Redesigning an antibody Fv against an AhpC/TSA family protein

The target is an AhpC/TSA family protein from Chitinophagaceae.

Target sequence: MRIPFVLLMLVSLFACDKYKERISSVELITSDLKKDSLFKGLVKLTFNSIPESMLQDSLAFLVLPVQAICPSCREKTVDSIVKYQHHLPDKHFIIISANGGRKLINSFFKEEHKRLPVIEGKLFLDSTNMAHRYELYEDKPTMYYTYRGKAYKKVSSMPATVRKDLHQFFSGNSDLQ

Starting antibody, numbered sequentially along its heavy (H:) and light (L:) chains: VH: QVQLVQSGAEVKKPGSSVKVSCKASGGSISRYEVSWVRQAPGQGLEWMGWIITIQRQINYAQKFQGRVIITADESSNTAYMELNSLKSEDTAVYYCAKARVYFGDDEEDDDDDAFDIWGQGTMVTVSS VL: DIVLTQTPLSLPVSLGDQASISCRSSQSLLHPSGDTYLHWYLQKPGQSPKLLIYKVSNRYSGVPDRFSGSGSGTDFTLKISRVEAEDLGVYFCSQDYDDFQYTFGAGTKLELK

The two are predicted to dock like this:
Amino acid sequence: MRIPFVLLMLVSLFACDKYKERISSVELITSDLKKDSLFKGLVKLTFNSIPESMLQDSLAFLVLPVQAICPSCREKTVDSIVKYQHHLPDKHFIIISANGGRKLINSFFKEEHKRLPVIEGKLFLDSTNMAHRYELYEDKPTMYYTYRGKAYKKVSSMPATVRKDLHQFFSGNSDLQ
Amino acid sequence: QVQLVQSGAEVKKPGSSVKVSCKASGGSISRYEVSWVRQAPGQGLEWMGWIITIQRQINYAQKFQGRVIITADESSNTAYMELNSLKSEDTAVYYCAKARVYFGDDEEDDDDDAFDIWGQGTMVTVSS
Amino acid sequence: DIVLTQTPLSLPVSLGDQASISCRSSQSLLHPSGDTYLHWYLQKPGQSPKLLIYKVSNRYSGVPDRFSGSGSGTDFTLKISRVEAEDLGVYFCSQDYDDFQYTFGAGTKLELK
């Protein structure tokens, strides 16, 4: 059943500020406590695989919750992980999260007619969904850019931006413009 | 063609530790879920934990948390289970078993999480 | 933990009989992935367990077609249409629905009358 045009207009007026928020996928993290806690959570989910000497560098993290509410964002993210599995930038890491274990993660790649890749030391499975408990995502695939042990930029994927967000993540161009 | 060959039987005293090995051939131990399962004489099967080395994940059954250590050494293609603070009730045959973890371009079948290959078992006897 | 209850615990048979073994789970084993994570193993005397049936009804490679698995949700059955001497031993159901706590049924001993 289609929503009547008048109802759509009223929702548009109230949602104007929300529409602007949904178009902007980028959030600069300003709280020092949040910068530290987010970075700590990200590193925990890589199971101490990041060398100590690298933790002070510019790093990037892709958090893919397979139960995300944006199916097209999830689909494009899965496609990109598989497509770039052999060419992931050196200081970029992927965390795939599910509340339901490894079987659920595998099923979402299989549903897209893909196979979960192995990217040694760079792709990690969060099969207990600790990423949600660490507040690393709300409901969408999310990317973090970190520098000197602090998460300074968060990119929450949206249908309108996900292709650009993934391109920036997988191309290795994590610097500010 | 995958085979799991375990170390020989052991007799241990209460309070000591045992470390059982499980060597894989015909495949890479690091790409499988390797579980440890024990069976006390005349009893059923009891899962102890698993390791998935390539994902750097280890999980222990709650009953054995704090007493069991599961490791793997990719260079020797061998998994290990160490059980500490042994008691007489730990007398059992200890099995390693593998499941095929579904991963991208290296795996064709999706029999993951079912134990399709088992080691021959290692009898551990705990007596004073 | 997910408890698997097998019945019967002992099943005396004559060769050529049909045998049926029940496994009941304390919760549904139908995973959000669409698969049901219930498996069957046979342990012959003095041997390691061997996989028979995975994910309810799929026969593992080399398993004779006289073995069949069925069920859904919480109730599962392993059937042997015509018992042969090589089928004697202890049958276990297992679940790995819970990645963090795999469990086995207590076993059903299939033995000659």

Every structure and binding change below is computed by a predictive model, not measured.

Round 1 applies H:D113V + L:S33L + L:Y37D to the starting design, the first reference, and the result underperforms severely in silico. Originally, H:D113 and L:Y37 rest against the target's K103, while L:S33 grazes K103, L104 and S107 (unprefixed residues are always the target's). The variant cannot be placed reliably on the target. Disturbing several neighbors of one lysine may be too much, but no single swap can be blamed.

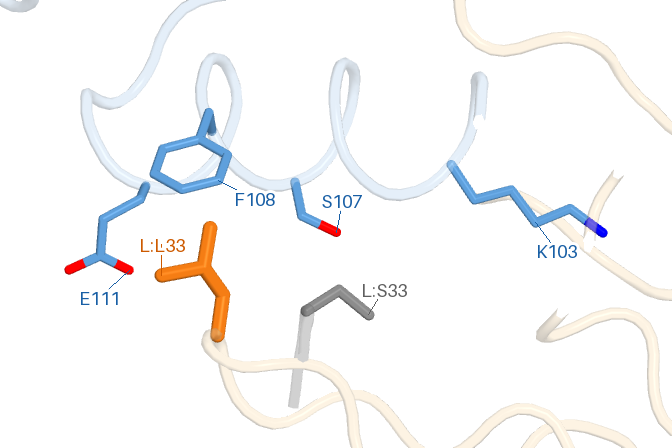
L:S33L near K103, S107, F108 and E111, with the old side chain gray, the new one orange and target residues blue. Each close-up shows one of several predicted models, with close polar atoms joined by dashes; the description keeps to bonds found in a majority of the models.

Round 2 makes H:I54V, which is predicted to be tolerated, with no real gain. Valine lies against V118 just as isoleucine does, so the extra carbon seems dispensable at this hydrophobic contact in CDR-H2. The reference is unchanged.

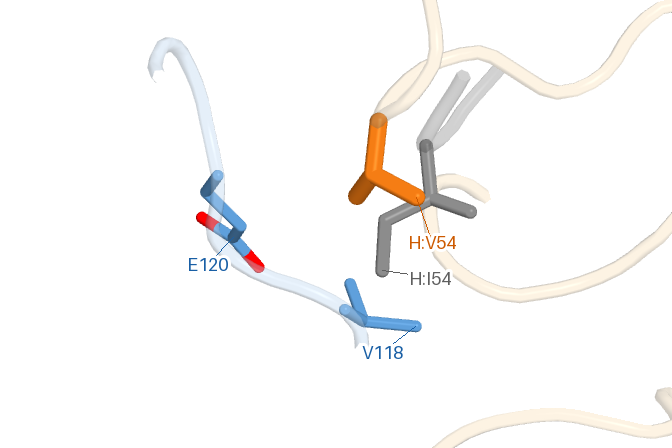
H:I54V beside V118 and E120.

In round 3, H:Q55M + L:D96H leaves predicted binding about level. Methionine keeps the glutamine's contact with L125 and also reaches V118. In CDR-L3, histidine preserves the backbone hydrogen bond to K103 but loses the aspartate's packing against it. The effects may be small or may cancel, and neither swap is kept.

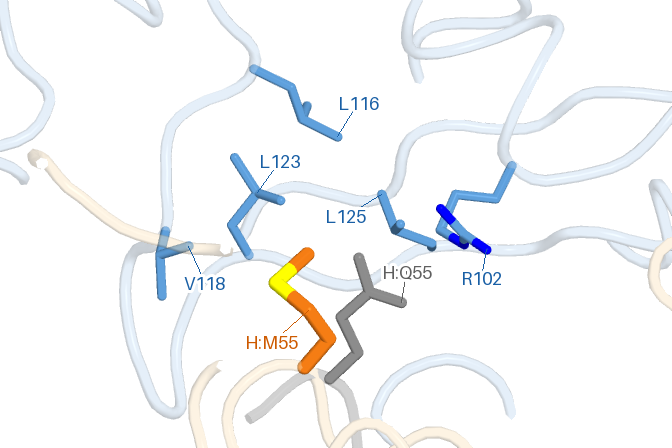
H:Q55M among R102, L116, V118, L123 and L125.

Round 4 combines H:I54V + H:Q55L and outperforms the reference in silico. H:V54 touches E120 as well as V118, H:L55 takes over the contact with L125, and neighboring H:R56 now meets F124. Leucine plausibly suits the nonpolar L125 better than a polar amide does. Since H:I54V alone is neutral, the gain probably comes from the leucine or from the pairing. This variant becomes the reference.

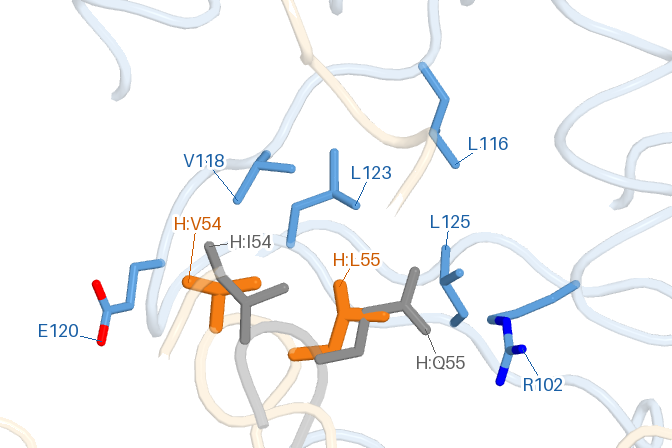
H:I54V + H:Q55L with R102, L116, V118, E120, L123 and L125.

With H:E107D + L:S33N + L:F100M, round 5 gives a design that is more likely to bind, by the model. In CDR-L1, serine only brushes K103 and S107, whereas the longer asparagine sits against S107 and hydrogen-bonds to it. L:M100 retains the phenylalanine's contact with T128 but not S127, and neither acid at H:107 engages the target consistently. Elsewhere, L:D99 shifts its salt bridge from K103 to R102, and H:D111 loses one with K110. The new hydrogen bond is an attractive explanation, though not an isolated one. All three swaps enter the reference.

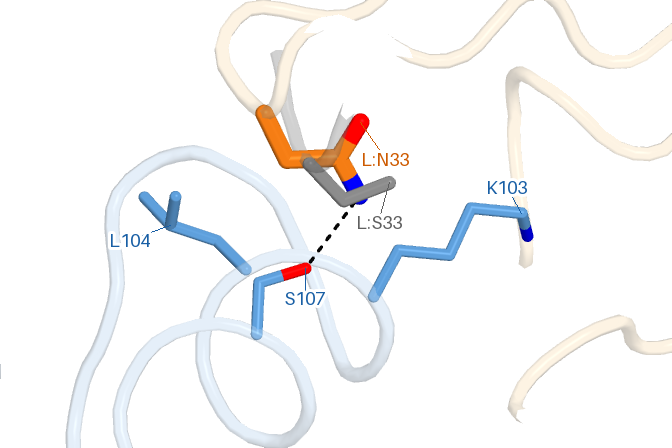
L:S33N near K103, L104 and S107.

Round 6 tests H:V54R + H:F103M, and the pair performs much like the reference in silico. Arginine still contacts V118, presumably through its aliphatic stem. In CDR-H3, methionine lies on L116 and V118, where the phenylalanine meets N106 and R115. A few contacts elsewhere lapse, including that of H:R56 with F124. Both positions appear accommodating, but the swaps are not retained.

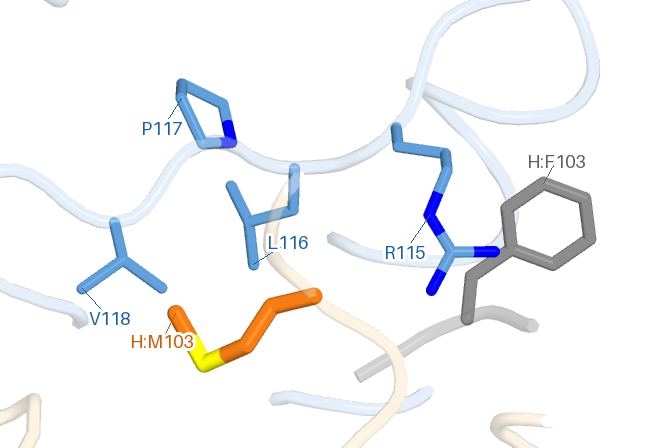
H:F103M near R115, L116, P117 and V118, with the old binder overlaid on the new pose.

The round 7 swaps, H:V54F + H:Q57L, are predicted to be highly damaging. Phenylalanine maintains the V118 contact and leucine the F47 contact, but leucine cannot reproduce the glutamine's hydrogen bond to the L125 backbone. H:R56 also comes away from G121 and F124. The missing bond may have anchored CDR-H2, although the rigid ring at H:54 could share the blame. Both are discarded.

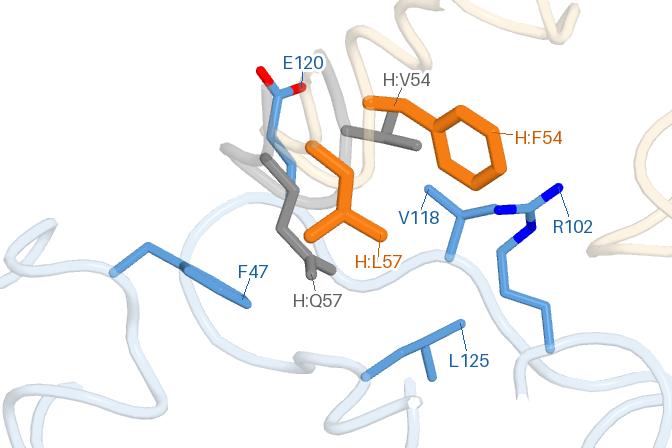
H:V54F + H:Q57L with F47, R102, V118, E120 and L125.

Round 8 introduces H:V54D alone, making the antibody less likely to bind, by the model. Aspartate still touches V118, but it puts a negative charge close to E120. Repulsion, together with the cost of holding a carboxylate against a nonpolar side chain, would explain why this position accepts isoleucine, valine and apparently arginine more readily. Valine stays.

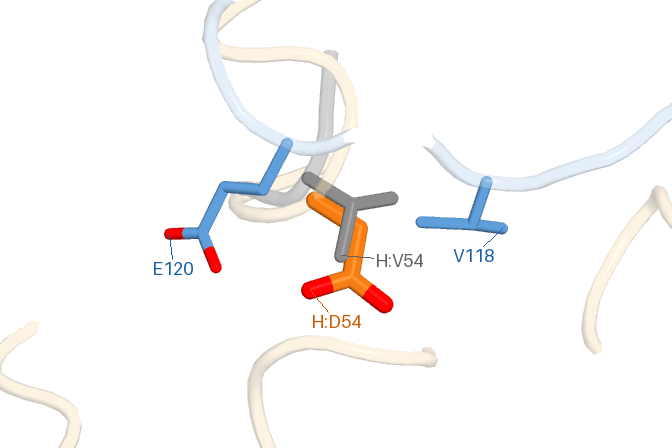
H:V54D beside V118 and E120.

In round 9, H:D106L + L:D99Y underperforms in silico. L:D99 grips R102 through packing, a salt bridge and a hydrogen bond to its backbone. Tyrosine gives these up to lie over G100, G101 and S127, bonding to the S127 backbone. H:L106 gains a main-chain hydrogen bond to R115, where the aspartate has no lasting contact. Losing the hold on R102 is the likelier cause, though the swaps are not separated. The reference stands.

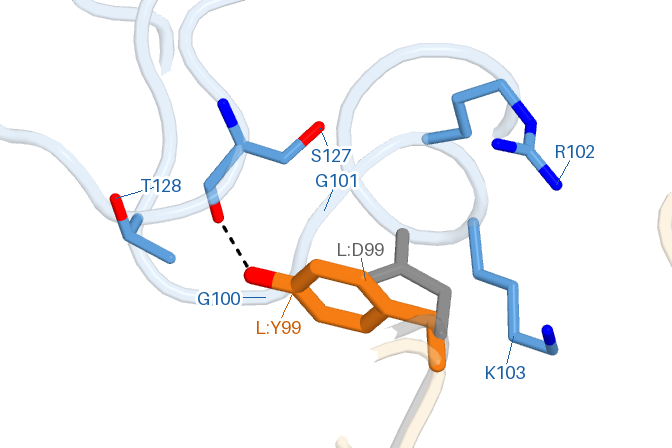
L:D99Y among G100, G101, R102, K103, S127 and T128.

Round 10 makes L:D96Q, which is predicted to be damaging and is dropped. The backbone hydrogen bond to K103 survives, but H:R56 leaves F124, and both L:D99 and L:Y102 lose contacts with R102. An acid is a natural neighbor for lysine, yet histidine is accepted here in round 3, so charge alone is an incomplete explanation. The glutamine may subtly shift CDR-L3.

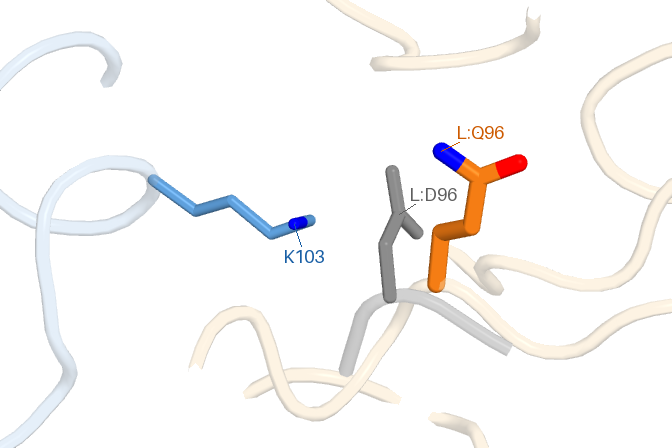
L:D96Q next to K103.

Round 11 pairs H:D113S + L:Y37W, with essentially no change in predicted binding. Tryptophan covers K103 as tyrosine does, consistent with either ring lying against the lysine's hydrocarbon chain. Serine gives up only the aspartate's marginal contact with K103. L:D99 regains a salt bridge to that lysine, while L:N33 moves its packing from S107 to K103. Neither swap is adopted.

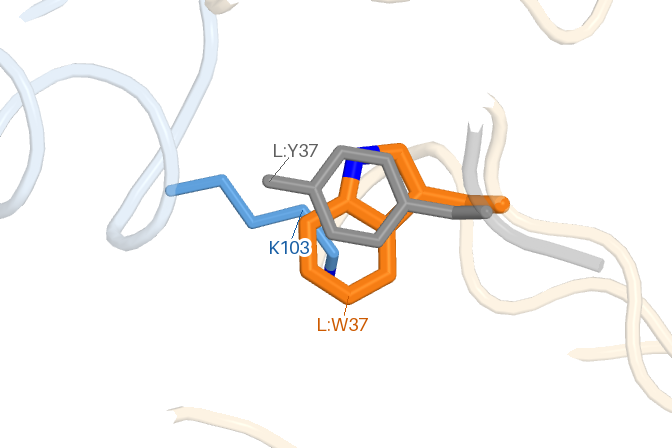
L:Y37W next to K103.

For round 12, H:D106S + L:Y37G is predicted to be tolerated, leaving the reference in place. Serine just reaches R115, which the aspartate does not reliably do, and glycine loses most of the tyrosine's contact with K103. Removing a whole ring at no evident cost suggests that L:Y37 contributes less than its position implies, unless the serine compensates.

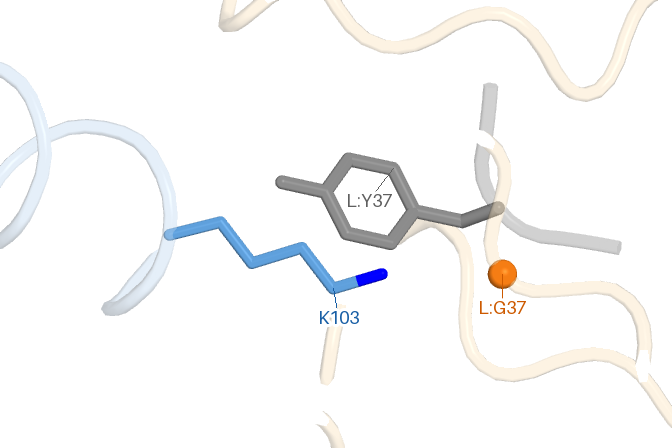
L:Y37G next to K103.

Round 13 brings together H:D113E + L:H31T + L:Y37W, and the model finds this variant far less likely to bind. L:H31 hydrogen-bonds to the G100 backbone and nestles against G100, K103 and L104. The shorter threonine loses that bond and touches K103 and S107 instead. Tryptophan again rests on K103, and H:E113 finds no stable partner. Because the tryptophan is tolerated in round 11, losing the histidine is the leading suspect, although the glutamate is not cleared. The set is rejected.

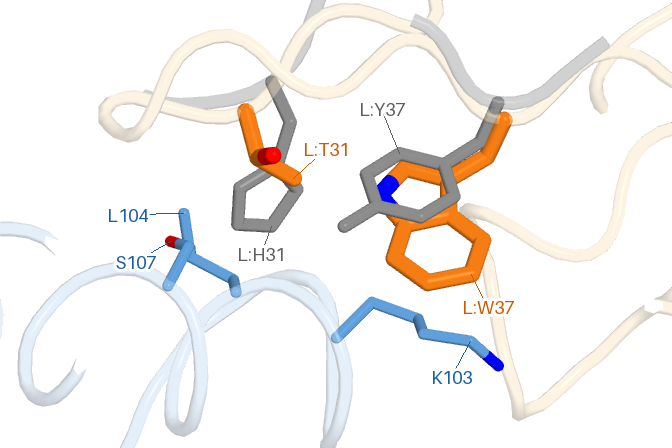
L:H31T + L:Y37W near K103, L104 and S107, with the old binder overlaid on the new pose.

Round 14 takes H:D106S by itself, and it proves neutral in silico. The serine's backbone hydrogen-bonds to R115, unlike the aspartate's, while L:N33 packs less closely on S107. An added bond evidently need not improve a design. The result also argues against serine masking a large loss in round 12. Aspartate remains.

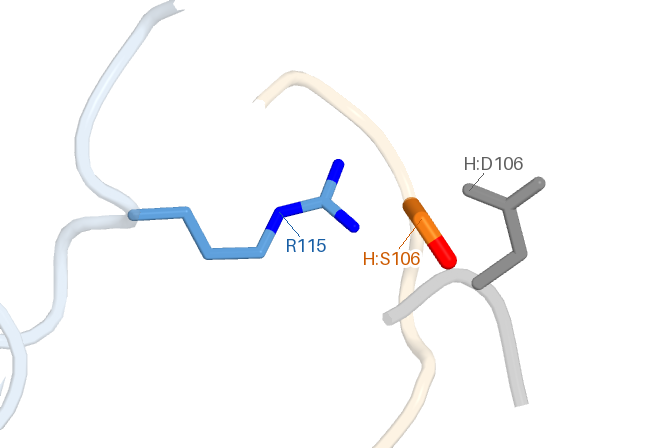
H:D106S next to R115.

In round 15, H:D113G is predicted to be advantageous. The aspartate only skims K103 and glycine has no persistent target contact, so direct interactions do not explain the gain. Elsewhere, H:D106 forms a backbone hydrogen bond to R115 and H:V54 touches E120, while L:N33 and L:Y102 each lose a contact. Serine also removes the charge but brings no gain in round 11, so glycine's backbone freedom may be what helps CDR-H3 settle. The swap is kept.

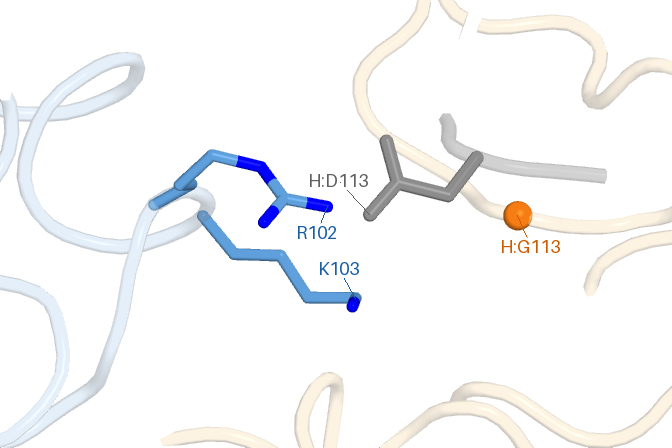
H:D113G near R102 and K103.

This last reference is the best design overall. It carries H:I54V + H:Q55L + H:E107D + H:D113G + L:S33N + L:F100M and far outperforms the starting antibody in silico, with a confidently modelled interface.

Final sequence: VH: QVQLVQSGAEVKKPGSSVKVSCKASGGSISRYEVSWVRQAPGQGLEWMGWIITVLRQINYAQKFQGRVIITADESSNTAYMELNSLKSEDTAVYYCAKARVYFGDDDEDDDDGAFDIWGQGTMVTVSS VL: DIVLTQTPLSLPVSLGDQASISCRSSQSLLHPNGDTYLHWYLQKPGQSPKLLIYKVSNRYSGVPDRFSGSGSGTDFTLKISRVEAEDLGVYFCSQDYDDMQYTFGAGTKLELK

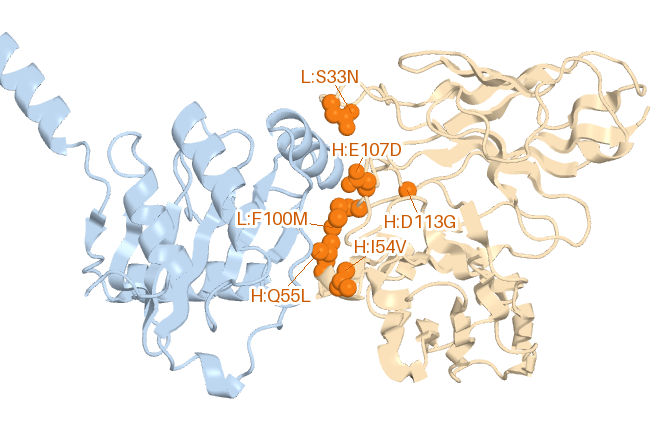
The final complex, with the target pale blue, the binder pale orange and side chains changed from the start as orange spheres.

The predictions favor a binder that meets this target's basic residues with well-placed acids. In the final model, H:E33 forms a salt bridge with R102, L:D96 with K103 and H:D107 with R115, while L:D99 holds R102 by packing and a hydrogen bond to its backbone. Around V118 and L125, the preference is for modest aliphatic side chains, valine at H:54 and leucine at H:55, with H:R56 lying on F124 and pairing with E120.

Polar side chains appear to fix the position of these contacts: H:Q57 bonds to the L125 backbone, L:H31 to the G100 backbone and L:N33 to S107. Glycine is favored at H:113, whereas L:37, H:103 and H:106 seem to allow some variety. The model disfavors an acid at H:54 beside E120, glutamine at L:96, and combinations that sacrifice H:Q57, L:H31 or L:D99. Changing several neighbors of K103 at once is also a predicted risk.